A binder at this site must satisfy exposed backbone along a strand edge and in nearby loops, while covering hydrophobic side chains that lie among arginines and glutamates. Every polar group it buries needs a partner to replace the water it displaces. The target is a methyltransferase type 11 domain-containing protein, and the binder is a 74-residue miniprotein. All structures here, and all gains, losses and ties in binding, are computed rather than measured.

Target sequence: MVDDPARRGQRVYDRWATYGPAYRLVDRLSRSMREAAVRALAPDAADTVVDLGCGPGGSFPLLAEAVGPEGEVIGVDYSAEMVRAAAERAAAYPSVSVLRADASELGLRADSVDGVFASLALSAMPDVEAVFDEIERVVRPGGRVAVIDGRVPDGAFGNAVMKAYRRVVNFQHADVLADLQRRFESVTVVERFDAGLGFVARVDVD

Starting binder: MLIIYLLRDSGDDDDFERYERILRRLARVLDPNPSGEELYVSPRRDDDDDDDDDDDDDALAYAAQLLLREYLRR

Backbone model:
Amino acid sequence: MVDDPARRGQRVYDRWATYGPAYRLVDRLSRSMREAAVRALAPDAADTVVDLGCGPGGSFPLLAEAVGPEGEVIGVDYSAEMVRAAAERAAAYPSVSVLRADASELGLRADSVDGVFASLALSAMPDVEAVFDEIERVVRPGGRVAVIDGRVPDGAFGNAVMKAYRRVVNFQHADVLADLQRRFESVTVVERFDAGLGFVARVDVD
Amino acid sequence: MLIIYLLRDSGDDDDFERYERILRRLARVLDPNPSGEELYVSPRRDDDDDDDDDDDDDALAYAAQLLLREYLRR
């Protein structure tokens, strides 16, 4: 089943506008997970990091601080509405640039970035294997990926929570952690939260 | 297809300088060859009296595109 991207984007925007205060509350509650993921990413000063599926740029402050004034954060999202919001936030951070691009075809050189940060992004991507190929292509050997995402827990309670998430976000994959573990040799889960509904993981790229 | 978003700031004075900084940094990581890099430069608001502003936005986008091509050649 294939959704029209424009119609999906409209539905997501309408829900975001309707639940604006609730979205901001969820964003604040997830700050500690972002901090854990940035620590797991462990960028060096002057690193270049891609914020894959950056949305409106909620992670830009932490990422910009982590890479420092000599580093770079490149926010990437497929949604024109998200990229516009992200670009507006990026204006406050000289080290942040924003691109509209497909995560499976970033338009970056091979081995050109030091890391990828993906918060609530991979679970929404229709072809996650192509995205993994692109991540591996652009990340330099020895670089890292930090992932914050959700997974479908067993049982009726977990199913109900994931069903609610699908109504708010475009949740394409039930178990991103398993997807990562099948694709990459070095995956470390550094945090679990929300009774197993979410995780922070680090991938070390050869 | 990759689109670089270059938004106009509320203050005019530094738009091109900011664009130059962004493009110089991105050129280090962008693939110079294949898929075409495009720029999106947002128009300034209030369309009724902005015929000259539309021309300025087009000129700014054109200048930024030339700058990007120059940086990618390096």
């Amino acid at each position: 089943m294939v959704d029209d991207p424009a119609r999906r984007g409209q539905r997501v925007y309408d829900r975001w506008a309707t639940y604006g205060p609730a979205y901001r509350l969820v964003d604040r509650l997830s700050r500690s997970m972002r901090e854990a993921a940035v620590r797991a990413l462990a960028p060096d000063a002057a690193d270049t990091v891609v914020d894959l599926g950056c949305g409106p740029g909620g992670s830009f402050p932490l990422l910009a601080e982590a890479v420092g004034p000599e580093g770079e954060v490149i926010g990437v999202d497929y949604s024109a509405e998200m990229v516009r919001a992200a670009a507006e936030r990026a204006a406050a951070y000289p080290s942040v640039s924003v691109l509209r691009a497909d995560a499976s075809e970033l338009g970056l050189r091979a081995d050109s970035v030091d890391g990828v940060f993906a918060s609530l992004a991979l679970s929404a991507m229709p072809d996650v294997e192509a995205v993994f190929d692109e991540i591996e292509r652009v990340v330099r050997p020895g670089g890292r990926v930090a992932v914050i995402d959700g997974r479908v827990p067993d049982g009726a309670f977990g199913n109900a929570v994931m069903k609610a998430y699908r109504r708010v976000v475009n949740f394409q994959h039930a178990d991103v952690l398993a997807d990562l573990q099948r694709r990459f040799e070095s995956v470390t889960v550094v945090e679990r939260f929300d009774a197993g509904l979410g995780f922070v993981a680090r991938v070390d790229v050869d | 297809m990759l689109i670089i978003y270059l938004l106009r700031d509320s203050g005019d004075d530094d738009d091109f300088e900011r664009y130059e900084r962004i493009l110089r940094r991105l050129a280090r990581v962008l693939d110079p060859n294949p898929s075409g890099e495009e720029l999106y430069v947002s128009p300034r608001r209030d369309d009724d009296d902005d015929d000259d502003d539309d021309d300025d936005d087009d000129a700014l986008a054109y200048a930024a595109q030339l700058l990007l091509r120059e940086y990618l050649r390096r």

The binder's first strand pairs its backbone with target Val98 and Arg100. Its first helix lays Leu26 on target Ile74, Ser97 and Leu99, and the end of that helix and the following loop hydrogen-bond to target Gly107 and Arg109. Each variant is compared with its parent, the best design so far. Residues belong to the binder unless marked as the target's.

If we introduce p.Leu2Lys/p.Ile4Phe/p.Leu26Met/p.Leu30Phe, the prediction is much looser binding. In the parent, Leu2, Ile4 and Leu26 all rest on target Leu99, while the Leu30 backbone bonds to target Arg109. The variant has no reliable docked structure. Adding charge and bulk around one hydrophobic patch may spoil the fit, though no single change can be blamed.

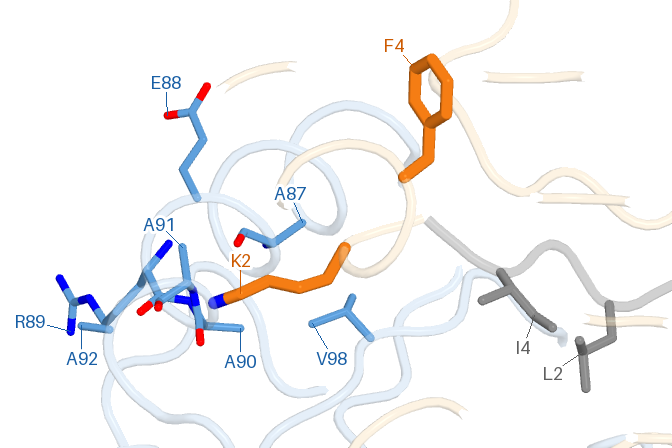
Close-up of p.Leu2Lys/p.Ile4Phe laid onto the parent's pose near target Ala87, Glu88 and Val98, with old side chains gray, new ones orange and target residues blue. Only one of the repeated predictions is pictured each time, with dashes for its possible hydrogen bonds; only those that persist from model to model count as bonds in the text.

The p.Leu30Ala/p.Asp31Asn/p.Ser35Lys/p.Tyr40Trp mutant should bind far less avidly than the parent. Leu30 and Asp31 hold target Arg109 and Gly107 through their backbones, Tyr40 on the second strand hydrogen-bonds to target Arg84, and Ser35 has no steady contact. The variant's placement is uncertain. Tryptophan lacks the tyrosine hydroxyl, and the loop changes could shift the backbone that makes the bonds.

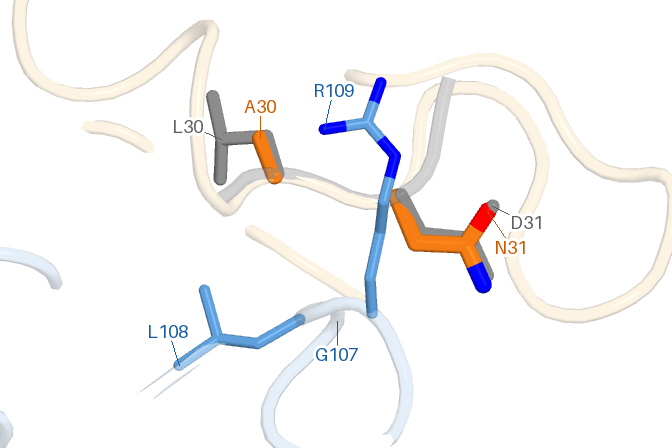
Close-up of p.Leu30Ala/p.Asp31Asn with target Gly107, Leu108 and Arg109.

For this binder, p.Leu2Val/p.Ile3Glu/p.Leu7Ala/p.Asp12Pro is predicted to help binding. Glu3 keeps isoleucine's backbone bond and packing with target Arg100 and adds a salt bridge to it. Val2 still covers target Leu99 but leaves target Gly107, Ala7 retains leucine's contacts with target Ala87 and Glu88, and helix position 12 stays off the interface. Asp9 and Arg18 now reach target Ala91, and Asp31 reaches target Leu108. Charge pairing and a trimmer strand may both contribute. This variant becomes the parent.

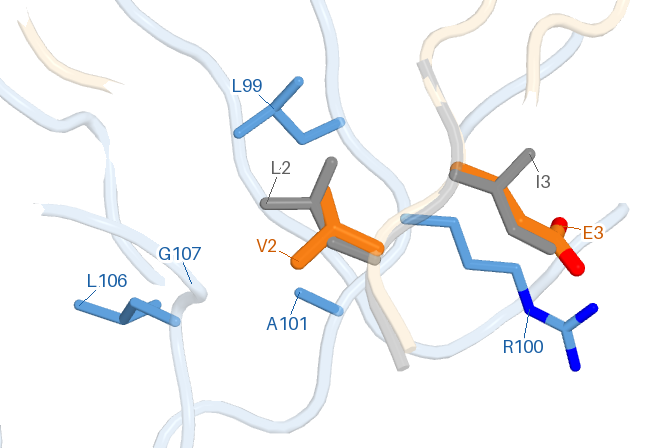
Close-up of p.Leu2Val/p.Ile3Glu with target Leu99, Arg100 and Gly107.

With p.Ile4Ser/p.Tyr5Glu/p.Arg18Leu/p.Ile22Arg, we expect much looser binding. The parent packs Ile4 on target Leu99 and Tyr5 on target Val83, Arg84 and Arg100. Along the helix, Arg18 meets target Ala91 and Ile22 grazes target Val96 and Ser97. No convincing complex emerges, plausibly because polar side chains replace the strand's hydrophobic cover.

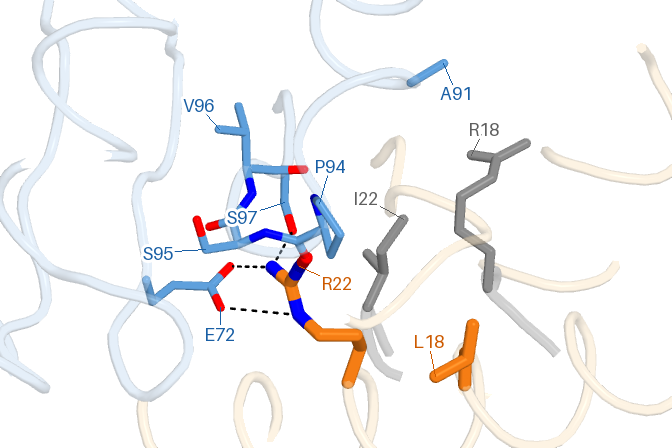
Close-up of p.Arg18Leu/p.Ile22Arg with target Ala91, Val96 and Ser97.

The p.Val2Ile/p.Glu3Tyr/p.Arg25Met/p.Arg45Leu mutant should bind much more weakly than the parent. Ile2 slips from target Leu99 to Gly107, and Tyr3 keeps only the backbone bond to target Arg100. Met25 packs on target Glu72 and Ile74 but cannot replace arginine's hydrogen bonds to the backbone of target Pro69 and Gly71. Loop position 45 trades one faint contact for another. Arg18 and Arg21 find new polar partners, apparently too little compensation, while Leu26 loses target Ile74.

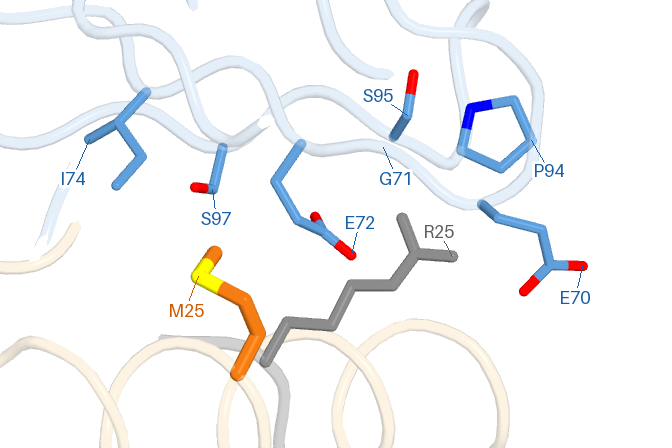
Close-up of p.Arg25Met with target Gly71, Glu72 and Ile74.

For this binder, p.Arg18Tyr/p.Arg25Gly/p.Val29Ile/p.Leu30Asn is computed to hinder binding severely. The changes replace the residue on target Ala91, remove Arg25's hydrogen-bonding side chain, and alter Val29 and Leu30, whose backbones grip target Arg109. No dependable binding mode remains. Glycine may also loosen the helix that presents these groups.

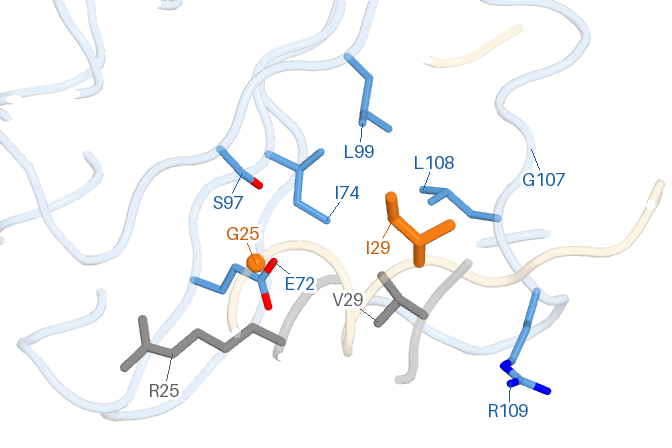
Close-up of p.Arg25Gly/p.Val29Ile laid onto the parent's pose near target Glu72, Ile74 and Arg109.

If we introduce p.Ile4Trp/p.Arg25Trp, modelled binding becomes far looser, and the complex cannot be placed with confidence. A large indole may crowd the spot where Ile4 meets target Leu99. At position 25, it is a rigid, neutral substitute for an arginine that reaches the backbone of target Pro69 and Gly71. Either change could be responsible.

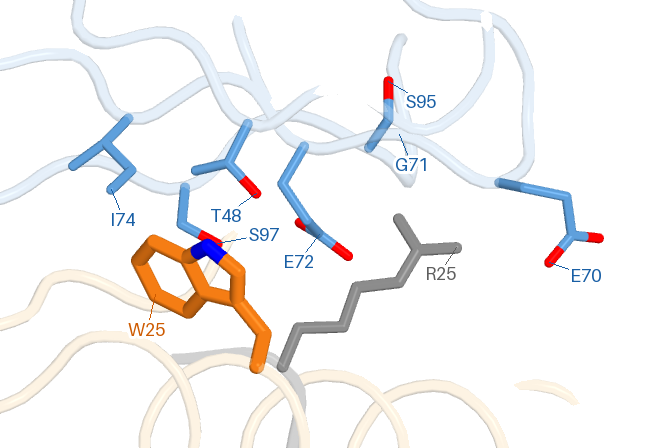
Close-up of p.Arg25Trp with target Gly71, Glu72 and Ile74.

The p.Arg18Lys/p.Val29Asn/p.Leu30Gln/p.Pro32Tyr mutant should bind far less avidly than the parent. Lys18 preserves the charge near target Ala91, but the other changes all affect residues touching target Arg109, and the docking becomes uncertain. Backbone bonds depend on local shape, which losing hydrophobic side chains and a rigid proline could disturb.

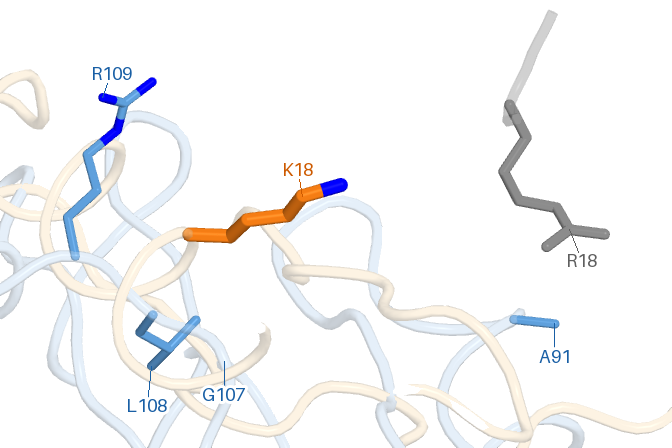
Close-up of p.Arg18Lys laid onto the parent's pose, with target Ala91 and Gly107 to Arg109.

For this binder, p.Glu3Asp/p.Tyr5Phe/p.Leu30Phe/p.Asp31Asn is predicted to hinder binding greatly. Asp3 shortens the side chain paired with target Arg100, and Phe5 removes a hydroxyl near target Val83 and Arg84. Phe30 adds bulk and Asn31 removes a charge beside target Arg109. No trustworthy pose results, so even conservative-looking changes can be costly together.

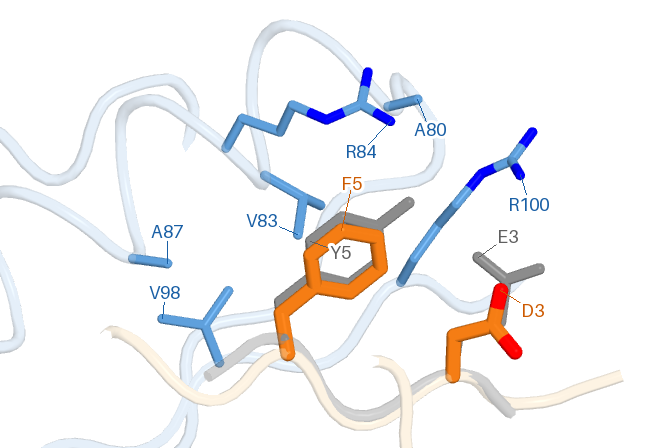
Close-up of p.Glu3Asp/p.Tyr5Phe with target Val83, Arg84 and Arg100.

With p.Ile4Val/p.Tyr5Val/p.Glu17Ala/p.Pro34Val, the prediction is tighter binding. Val4 still packs on target Leu99. Val5 keeps target Val83 and the backbone bond to target Val98, giving up tyrosine's contacts with target Arg84 and Arg100. In the loops, Val34 gains target Gly107 and Val2 gains target Ala101, while helix position 17 remains out of contact. Glu3 loses its packing and salt bridge with target Arg100, so that bridge appears dispensable. Compact, strand-favoring valines may let the backbones pair more comfortably. This variant is the new parent.

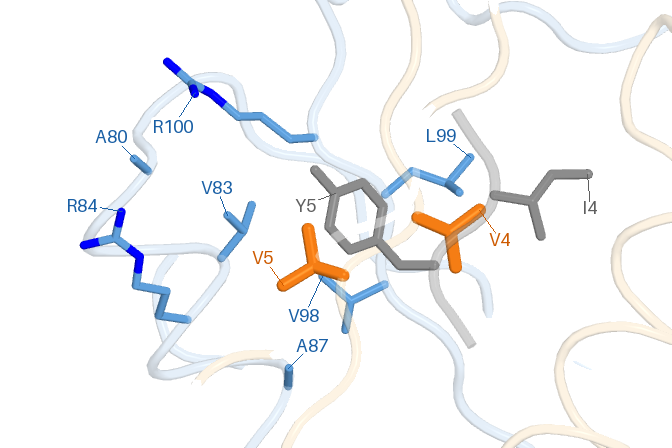
Close-up of p.Ile4Val/p.Tyr5Val with target Val83, Val98 and Leu99.

The p.Glu3Asp/p.Val5Lys mutant should bind much less avidly than the parent. Both positions make backbone bonds, to target Arg100 and Val98 respectively, and the variant finds no well-defined pose. Aspartate is a poor strand former, and lysine puts a charge where valine covers target Val83, close to target arginines. Either could undermine the pairing.

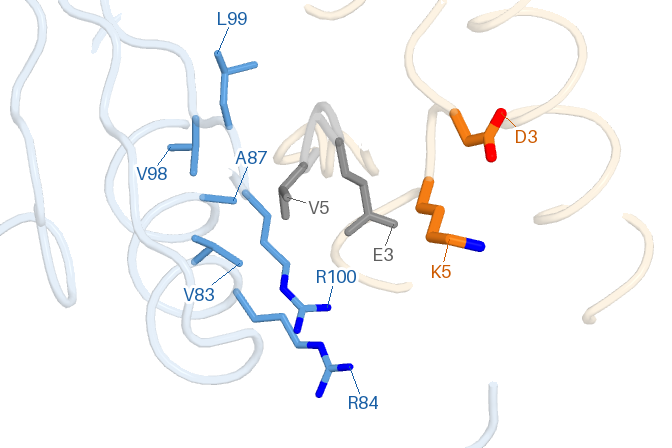
Close-up of p.Glu3Asp/p.Val5Lys laid onto the parent's pose near target Val83, Val98 and Arg100.

For this binder, p.Met1Gly/p.Leu39Val is predicted to help binding. Gly1, like methionine, only brushes target Arg100 and Ala101, and position 39 on the second strand has no steady contact before or after. Val2 loses target Ala101, Val34 loses target Gly107, and Arg28 loses its salt bridge to target Glu72. The contacts do not explain the gain, which might arise within the binder's fold. Both changes are carried forward.

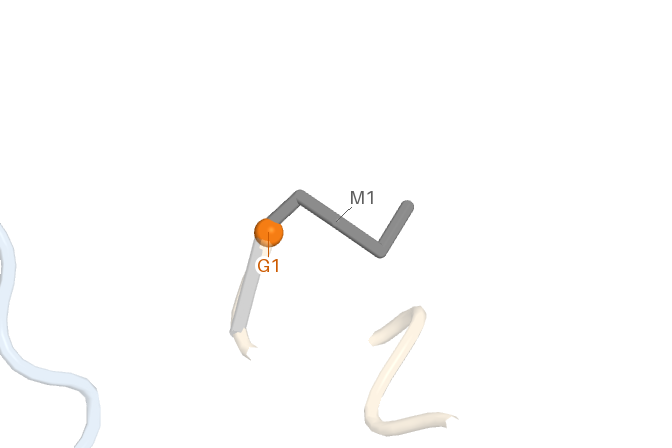
Close-up of p.Met1Gly, with no target residue near enough to draw.

If we introduce p.Val2Ile/p.Arg18Leu, we expect looser binding. Ile2 moves from target Leu99 to Ala101, and Leu18 from target Ala91 to Pro94. Ile22 gains target Ser97 and Val34 regains target Gly107, without rescuing the variant. Both variants carrying Ile2 lose its contact with target Leu99, suggesting that valine fits better, although neither isolates the change.

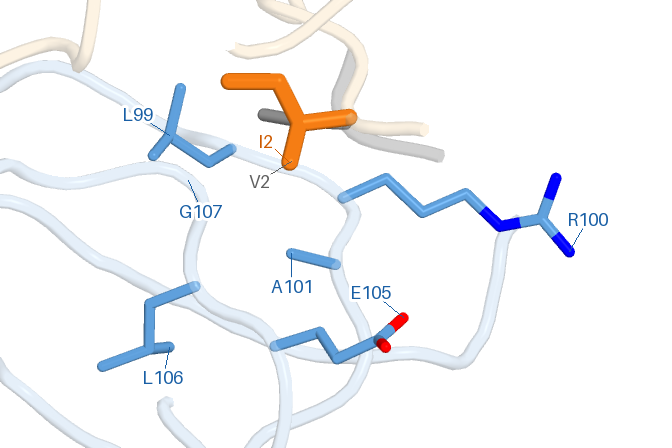
Close-up of p.Val2Ile with target Leu99, Arg100 and Ala101.

The p.Glu38Arg/p.Asp54Ala mutant should bind about as well as the parent. Neither position, on the second strand and second helix respectively, touches the target steadily before or after. Arg45 comes near the like-charged target Arg84 with no evident net cost. The parent is retained.

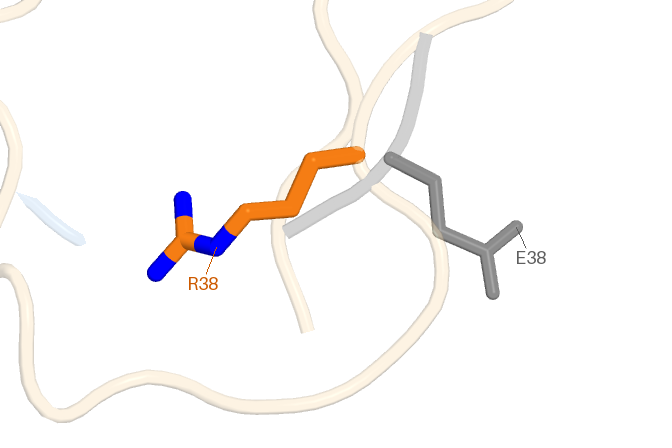
Close-up of p.Glu38Arg, with no target residue within drawing range.

For this binder, p.Asn33Asp/p.Glu38Arg is predicted to be roughly binding-neutral. Loop position 33 and strand position 38 remain clear of the target, though Val34 picks up target Gly107. Charge at these positions seems to matter little, and the parent stays.

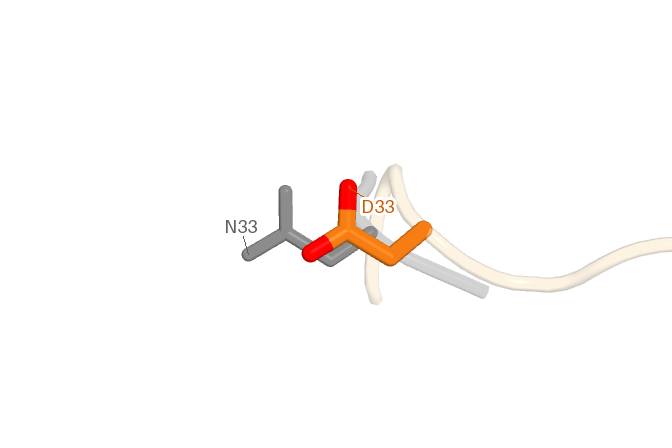
Close-up of p.Asn33Asp, with no target residue close enough to show.

With p.Leu26Ala/p.Asp31Ser/p.Val34Ser/p.Arg45Asp, computed binding is much looser. Ala26 loses all of leucine's packing on target Ile74, Ser97 and Leu99. Ser31 keeps the backbone bond to target Gly107 but no longer packs on target Arg109, and Ser34 loses a faint touch on target Gly107. Where Arg45 rested on target Glu88, Asp45 sets acid beside acid. Lost hydrophobic cover and repulsion probably outweigh the restored salt bridge from Glu3 to target Arg100.

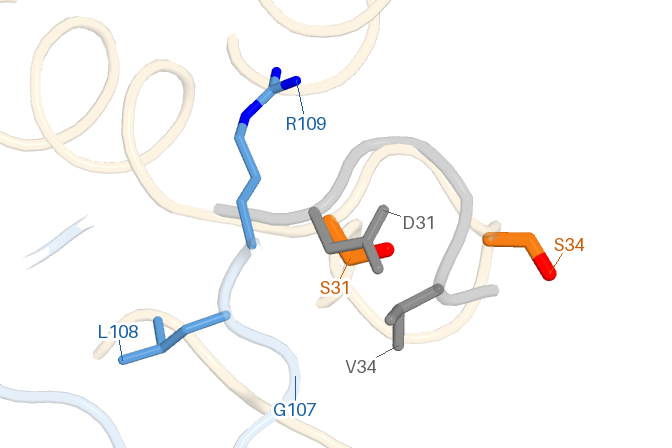
Close-up of p.Asp31Ser/p.Val34Ser with target Gly107, Leu108 and Arg109.

The p.Gly1Met/p.Val5Ile/p.Leu6Tyr/p.Phe16Leu mutant should bind far less avidly than the parent. Ile5 keeps valine's contacts and adds packing on target Arg84, Val98 and Arg100. Positions 1 and 6 still only graze the target, and helix position 16 stays clear of it. Salt bridges return between Glu3 and target Arg100 and between Arg28 and target Glu72. These richer contacts do not account for the loss; strain or altered packing within the binder is possible.

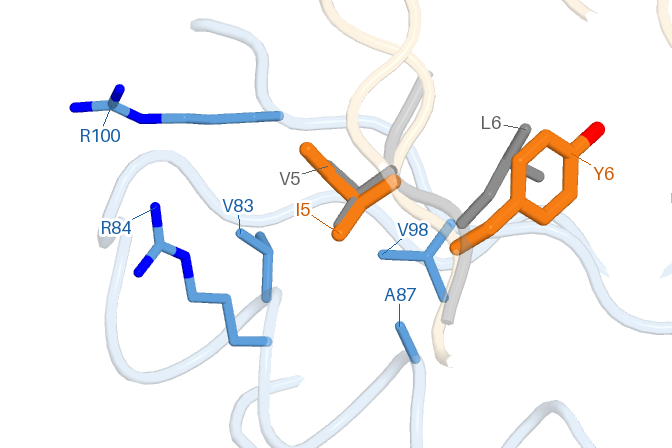
Close-up of p.Val5Ile/p.Leu6Tyr with target Val83, Arg84 and Ala87.

The best design overall is the parent established by p.Met1Gly/p.Leu39Val, which also carries p.Leu2Val/p.Ile3Glu/p.Leu7Ala/p.Asp12Pro and p.Ile4Val/p.Tyr5Val/p.Glu17Ala/p.Pro34Val. It is predicted to bind far better than the starting binder, with a confidently modelled interface.

Final binder: GVEVVLARDSGPDDDFARYERILRRLARVLDPNVSGEEVYVSPRRDDDDDDDDDDDDDALAYAAQLLLREYLRR

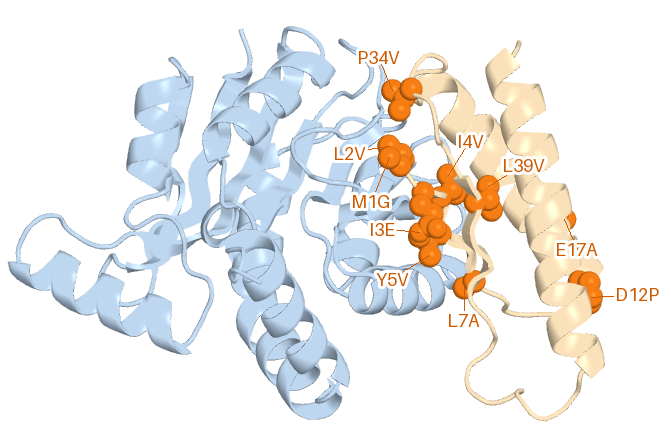
The whole final complex, with the target pale blue, the binder pale orange and side chains that differ from the start as orange spheres.

For this target, the predictions favor a strand whose positions 3 and 5 pair with the backbone of target Arg100 and Val98, using compact side chains: valines at 2 and 4 on target Leu99, valine at 5 on target Val83 and Ala87, and alanine at 7 on target Ala87 and Glu88. Glutamate suits position 3 even without a persistent salt bridge.

On the helix, they favor Arg18 against target Ala91, Arg25 bonding to the backbone of target Pro69 and Gly71, and Leu26 covering target Ile74, Ser97 and Leu99. They also favor preserving Val29, Leu30, Asp31 and Pro32, which fit against target Gly107 to Arg109 largely through backbone bonds, along with Tyr40 on target Arg84 and Arg45 on target Glu88.

The predictions disfavor aromatic or polar residues at 4, charge at 5, aspartate at 3, loss of Arg25, a shortened side chain at 26 and an acid facing target Glu88. Because the changes came in groups, these preferences are inferences, and added contacts alone do not guarantee better predicted binding.